# A nanobody against a bacterial methylated-DNA--protein-cysteine methyltransferase

The starting design is a nanobody that sits across the ends of two helices of its target, a bacterial methylated-DNA--protein-cysteine methyltransferase. All structures and changes in binding described here come from computation, not from measurement.

Target sequence: MIEWSEMDSPLGVLYLAQSGAGLCRLTFGGTEDDFRALLPSRAKSRRNPDALGDARKQLDAYFGGSQVRFRLPVDLGEMTCFQQRVLRRASAIPAGELRSYGELARDVGSPRASRAVGQALGRNPVPIVVPCHRVVGSDGKLTGYSGARGIESKRWLLRFEGAPLGEAPHG

Starting nanobody: DVQLVESGGGLVQPGGSLRLSCAASESVVRFNSMAWYRQGPGEQRELVAVINPQDNIVYADSVKGRFTISRDNAKNMVYLLMSNLRPEDTAVYYCNRLGKKPWGQGTQVTVSS

Predicted structure:
């Protein structure tokens, strides 16, 4: 059973889904139909705002400016082991800080895999909560972002977090 | 219950300036992301500017370079300095703790010759 809900945000309506193992999908800048199409077709789903209450509260606190470190279970079970390692390492990047794709590649033990790191981050099913937007090119330039509005959403989140846009990250 | 009261709206000619103020009933400005929104006739409410507790600021593209959000934590006030106003800026302007209900009454800004 997949349970889902929506909430308002500065990026438009967020849609959130969770499985028995944790948060498994977050989208923004699209429609409810776009979001529901991303849920597993074999799983039954239902709207249940109360089930998503903790996630919605922590997202409210994030946009409210409390600099919340998310304490939410995240279900990455559809991803490969490498992809899960990349997303878990990205989850450790504090708000206001940046890392390069190469830095993450080194951190997950695959120092020459910067391109594969970018691909794993592009498959992130729960952006914002898993902060893939905090990973940038080694020159500090923003590259693609798989979320709606692409680079604009990434830039918004980084400015909101106070990250040093346009400066090279360390490593 | 936090109350936010918007003021400073009015009628202004194109190219003019206005300064909107937002007074909070409690000491919330220091600890919250504060935002200005606007809603034109028959339109959806849109985010205009946000300032978070760390003074990080984001503007809507439509107002970037013309509007300046600021705050005074000691007075528990948020401001929106609007310059080079255009007819398209005509709207009711609302101050809000970034997406939190309820909304205040707002302050009307009308840009017309």
């Amino acid at each position: 059973m997949i349970e889902w809900s929506e909430m308002d945000s500065p990026l438009g309506v967020l849609y959130l889904a969770q499985s028995g193992a944790g948060l498994c999908r977050l989208t923004f800048g699209g429609t409810e139909d776009d979001f529901r199409a991303l849920l597993p077709s074999r799983a039954k789903s239902r709207r249940n705002p109360d089930a998503l209450g903790d996630a919605r509260k922590q997202l409210d606190a994030y946009f409210g400016g409390s600099q919340v470190r998310f304490r939410l279970p995240v279900d990455l079970g559809e991803m490969t082991c490498f992809q899960q390692r990349v997303l878990r390492r990205a989850s450790a990047i504090p708000a206001g800080e940046l890392r390069s794709y190469g830095e993450l590649a080194r951190d997950v033990g695959s120092p020459r895999a910067s391109r594969a790191v970018g691909q794993a981050l592009g498959r992130n099913p729960v952006p914002i909560v898993v902060p893939c937007h905090r990973v940038v090119g080694s020159d500090g330039k923003l590259t693609g972002y798989s979320g709606a509005r692409g680079i604009e959403s990434k830039r918004w989140l980084l400015r909101f977090e106070g990250a040093p846009l346009g400066e090279a990250p360390h490593g | 219950d936090v109350q936010l009261v918007e003021s400073g709206g009015g009628l202004v000619q194109p190219g003019g300036s206005l300064r909107l103020s937002c007074a909070a009933s409690e000491s919330v400005v220091r600890f919250n992301s504060m935002a200005w929104y606007r809603q034109g006739p028959g339109e959806q409410r849109e985010l205009v500017a946000v300032i978070n507790p760390q003074d990080n600021i984001v503007y809507a593209d439509s107002v970037k370079g013309r509007f300046t959000i600021s705050r005074d934590n000691a007075k528990n006030m948020v401001y929106l300095l609007m310059s080079n106003l255009r007819p398209e800026d005509t709207a009711v302007y609302y101050c809000n703790r970034l997406g939190k209900k309820p909304w205040g009454q707002g302050t009307q800004v009308t840009v017309s010759s």

Residues are numbered sequentially along each chain, without an antibody numbering scheme.

One target helix ends at F63 and G64, followed by G65 in a loop. The binder's S33, in CDR1, hydrogen-bonds to this backbone, while P53 in CDR2 rests on G65. The other helix presents W156, R159 and F160, and here CDR2 supplies N52 and N56 for backbone hydrogen bonds and V50 and V58 for packing. From CDR3, L98 reaches the target's P10, F63 and F160.

Each step makes one replacement in the template, meaning the best design so far, and is judged against it.

## CDR1 and CDR2 at the helix ends

V28->I, in the binder's CDR1, is predicted to be advantageous. Isoleucine adds one carbon to a branched, nonpolar side chain. Neither residue makes a lasting contact with the target, so the contacts do not explain the gain. I28 enters the template.

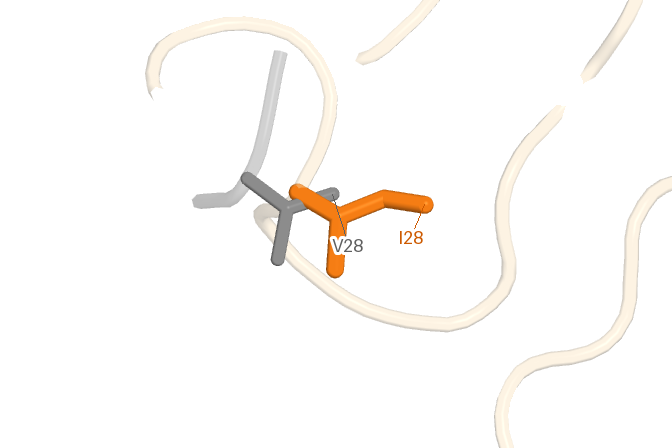
V28->I, with no target residue near enough to draw; close-ups show the old side chain in gray, the new one in orange and target residues in blue. Each close-up shows one of several predicted models, with close polar atoms joined by dashes; the text follows the consensus of the predictions, so the two can differ.

N52->Y, in CDR2, is predicted to diminish binding sharply. Asparagine lies against the target's F160 and hydrogen-bonds to its backbone, whereas the tyrosine variant cannot be placed on the target with confidence. A large ring probably cannot fit where the short amide does. N52 stays.

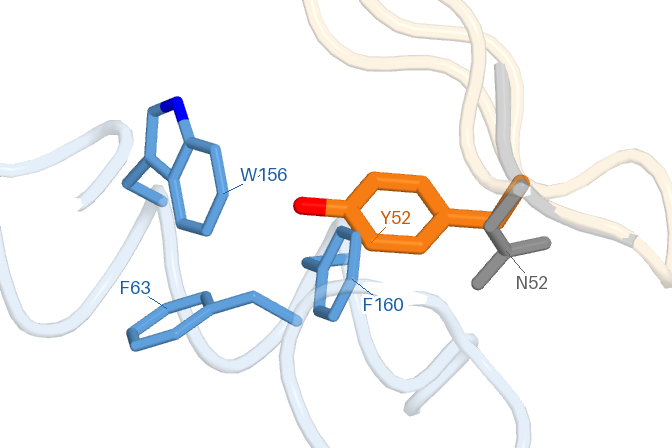
N52->Y overlaid on the template's pose, with target residues F63, W156 and F160.

With S33->Y in CDR1, predicted binding is greatly reduced. In the template, serine hydrogen-bonds to the backbone of the target's F63, packs against G64 and shares a main-chain hydrogen bond with it. Tyrosine yields no reliable pose. Such a close approach between backbones likely leaves room only for a small side chain, and S33 is kept.

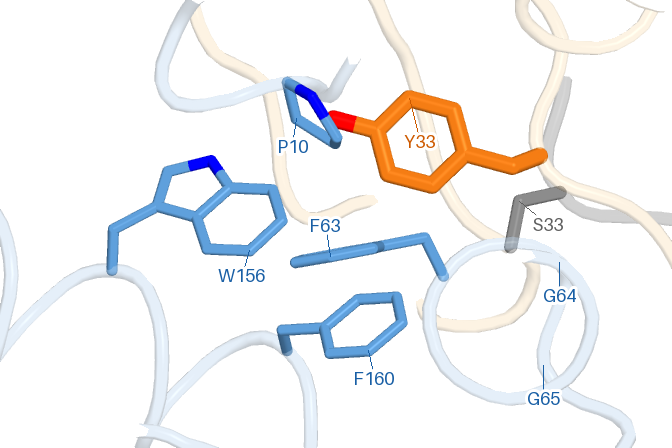
S33->Y among target residues P10, F63, G64, G65, W156 and F160.

N52->S makes the nanobody far less likely to bind, by the model. The hydrogen bond and packing at the target's F160 again give way to an uncertain placement. Serine is small and polar, so excess bulk cannot be the whole story at this position. Together, the two variants suggest that asparagine's particular reach and amide group matter. The template retains it.

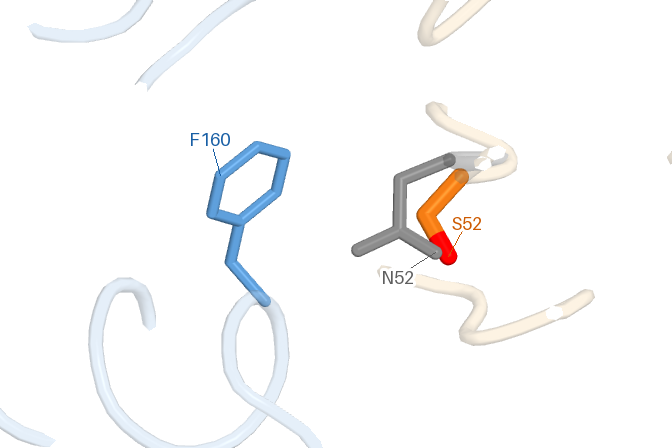
N52->S overlaid on the template's pose, beside the target's F160.

P53->S, in CDR2, is predicted to be severely damaging. Proline's packing against the target's G65 is exchanged for a hydrogen bond to that residue's backbone. The new bond evidently does not compensate, perhaps because proline's ring restricts the binder's backbone and holds the loop in shape. P53 remains.

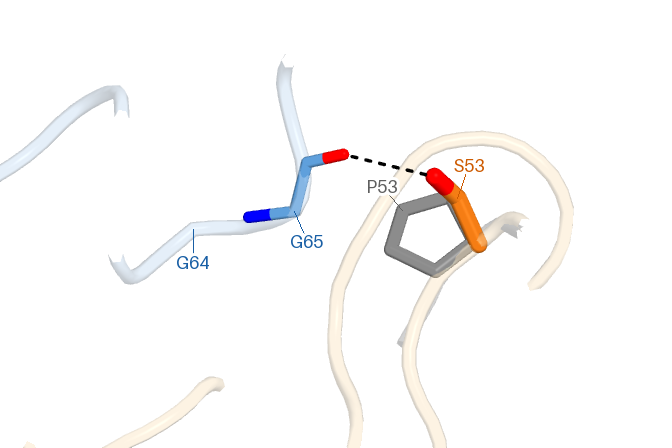
P53->S next to the target's G64 and G65.

Predicted binding is improved by F31->D in CDR1. Both side chains only graze the target's G64. Elsewhere, the binder's V50 picks up packing against F160, a contact also seen in the starting design. Removing a large nonpolar ring with little to rest on may help, though the local contacts give no clear reason. D31 joins I28 in the template.

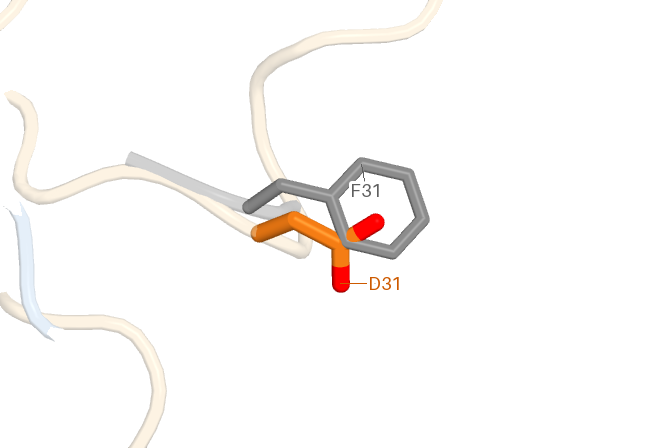
F31->D, with no target residue close enough to be shown.

## CDR2 along the target's backbone

N56->E is predicted to diminish binding greatly. The binder's asparagine hydrogen-bonds to the backbone of the target's F160 and lies against G162, but the glutamate variant has no dependable pose. The end of a helix exposes carbonyl oxygens, which suit a hydrogen-bond donor. Glutamate is longer, negative and normally unable to donate, a plausible mismatch. N56 is retained.

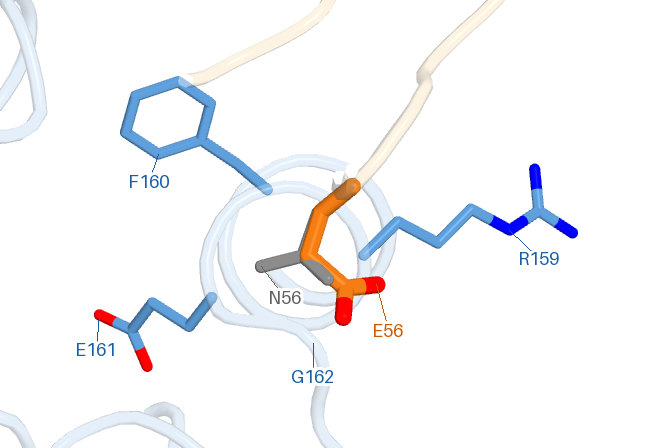
N56->E overlaid on the template's pose, with target residues R159, F160, E161 and G162.

Q54->R is predicted to be tolerated, with about the same binding as the template. The glutamine, which bonds to the target's Q67 in the starting design, now hydrogen-bonds to the backbone of G65, and arginine does likewise. Both are long, flexible donors, and the added charge brings no evident benefit. The template keeps Q54.

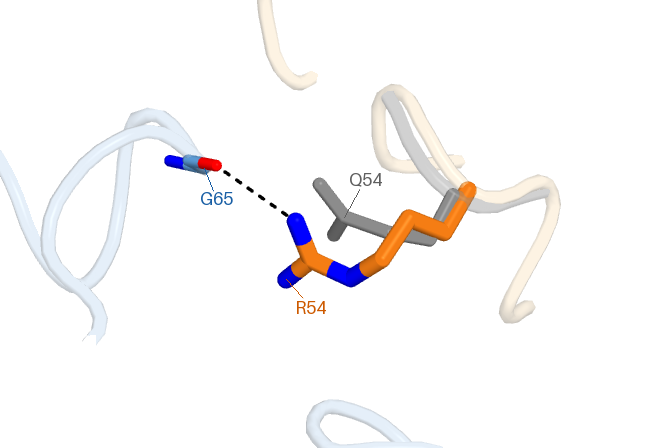
Q54->R beside the target's G65.

For P53->L, predicted binding is heavily reduced. Leucine preserves proline's contact with the target's G65 and extends it to G64, yet touching more of the target does not help. A polar and a nonpolar substitute have now both fared badly, which supports the inference that proline's shape and rigidity are what count. Proline stays.

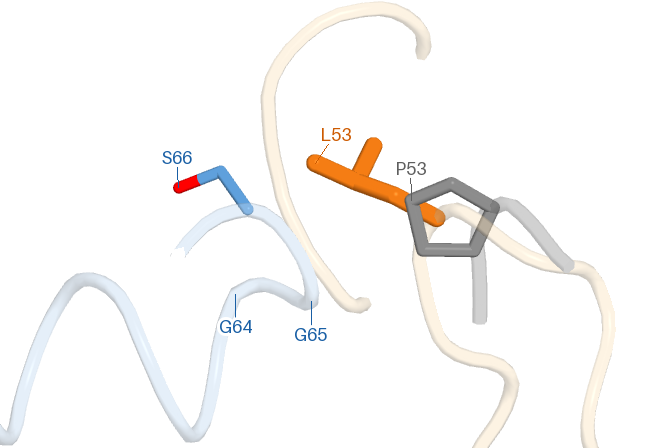
P53->L with the target's G64, G65 and S66.

## CDR3 and CDR1 around P10 and F63

G99->T, in CDR3, is predicted to boost binding. Glycine has no persistent contact with the target, while threonine packs against the loop residues S9 and P10. A short, branched side chain appears to fill unused space beside the proline ring, and it may also stiffen CDR3. T99 is carried forward with I28 and D31.

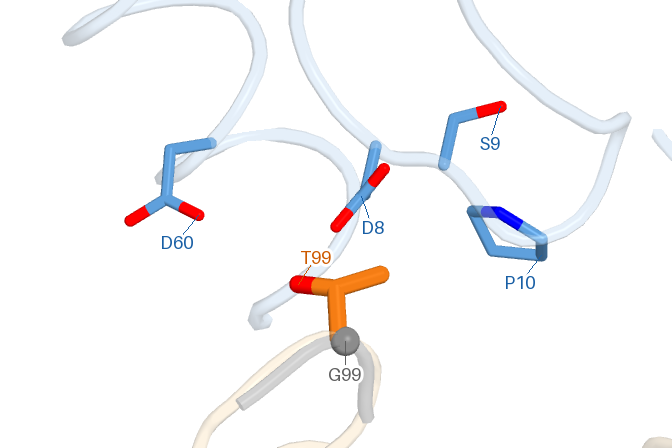
G99->T near target residues D8, S9, P10 and D60.

Next door, L98->D is predicted to be damaging. Leucine lies against the target's P10, F63 and F160, whereas aspartate packs only against G64. The binder's framework residue L47 gains a contact with W156, but that does not make up the loss. The three nonpolar rings presumably favor a hydrocarbon partner over a charge that prefers water. L98 is kept.

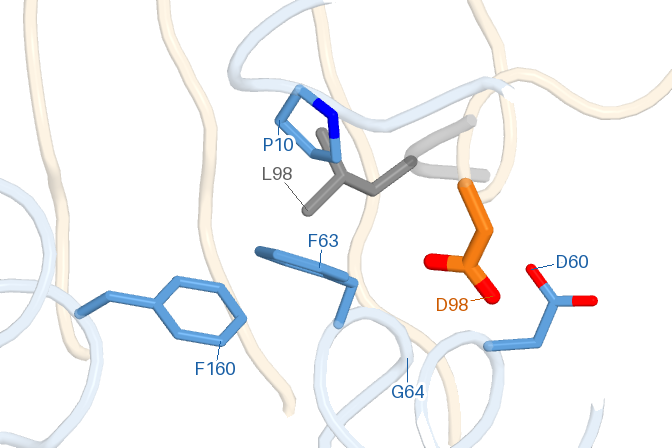
L98->D among target residues P10, D60, F63, G64 and F160.

The nanobody is much less likely to bind, by the model, after S33->D in CDR1. The template's serine hydrogen-bonds to the backbone of the target's F63 and G64, and with aspartate no trustworthy pose emerges. Aspartate is far smaller than tyrosine, but it would bring negative charge toward backbone carbonyls. The two results suggest a need for both small size and a donor group, so serine remains.

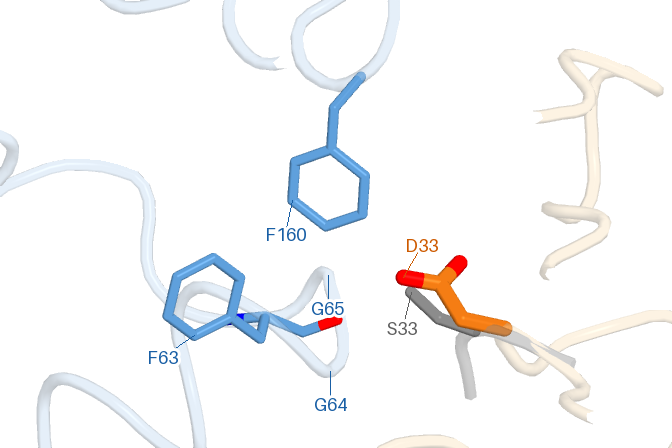
S33->D with target residues F63, G64, G65 and F160.

## The rim of the interface and the F160 backbone

K101->H, in CDR3, leaves predicted binding essentially unchanged. Lysine only brushes the target's D8, and so does histidine. Although lysine and aspartate carry opposite charges, they seem too loosely associated for the exchange to matter. K101 stays in the template.

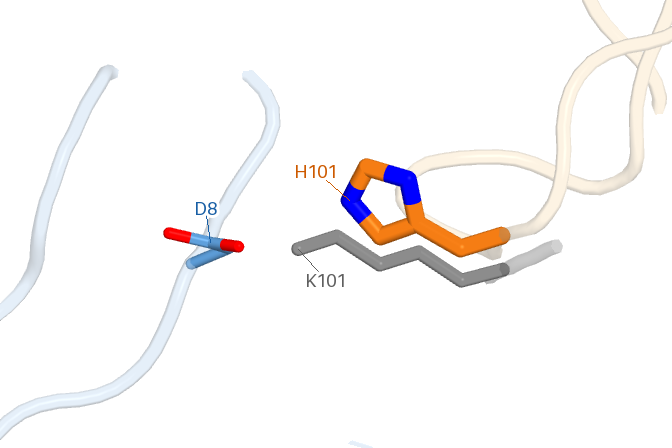
K101->H near the target's D8.

D31->H, in CDR1, is predicted to be neutral. Histidine, like aspartate, has only a glancing contact with the target's G64. The earlier gain at this position therefore seems not to require negative charge, and may reflect exchanging phenylalanine for something more polar. D31 is retained.

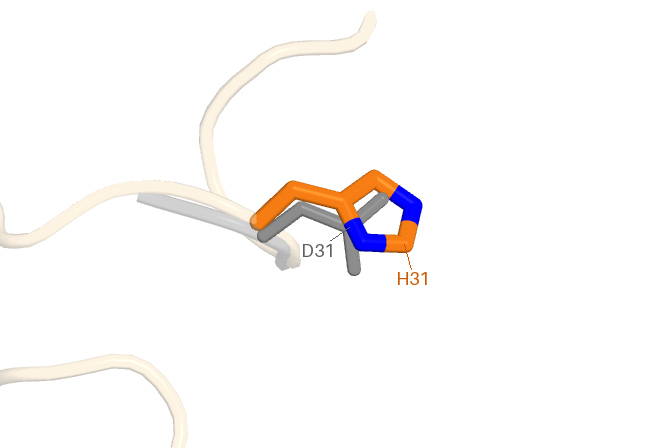
D31->H, with no target residue within drawing range.

N56->Q, in CDR2, is predicted to diminish binding. Glutamine still touches the target's G162, but loses both asparagine's hydrogen bond to the F160 backbone and its packing on that residue. The amide is the same, so the extra methylene probably moves it out of position. Glutamate, equally long but also charged, carries the larger predicted penalty. N56 stays.

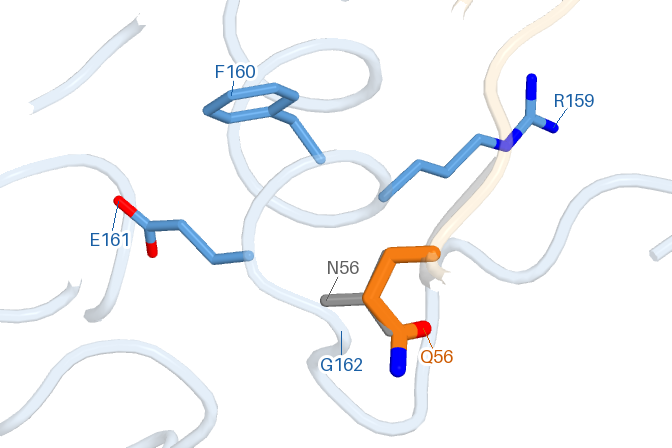
N56->Q beside target residues R159, F160, E161 and G162.

## What this target wants from a binder

The best design overall combines V28->I, F31->D and G99->T. Its predicted binding is greatly improved over the start, and its interface is modelled with confidence.

Final nanobody: DVQLVESGGGLVQPGGSLRLSCAASESIVRDNSMAWYRQGPGEQRELVAVINPQDNIVYADSVKGRFTISRDNAKNMVYLLMSNLRPEDTAVYYCNRLTKKPWGQGTQVTVSS

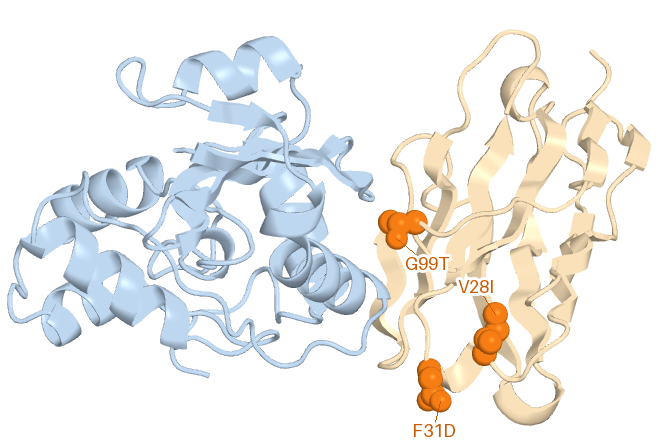
The whole final complex, with the target in pale blue, the binder in pale orange and side chains that differ from the start as orange spheres.

The predictions favor short hydrogen-bond donors against the target's helix ends: serine at binder position 33 for the backbone of F63 and G64, and asparagine at 52 and 56 for that of F160. They favor proline at 53, over G65, while position 54 accepts either glutamine or arginine.

Against the target's nonpolar surface, they favor leucine at binder position 98 for P10, F63 and F160, and threonine at 99 for S9 and P10. In the final model, the binder's L47 also rests on P10, V50 on F160, and V58 on W156, R159 and F160, while K100 forms a salt bridge with the target's D60. The binder's D61 and K64 remain near like charges, the target's E152 and R159 respectively. No step tests these six binder positions.

At the binder's periphery, the predictions prefer isoleucine at 28 and a polar residue at 31, and accept lysine or histidine at 101. They argue against bulky rings at 33 and 52, shortening 52 or lengthening 56, negative charge at 33, 56 or 98, and giving up proline at 53, even for an added contact.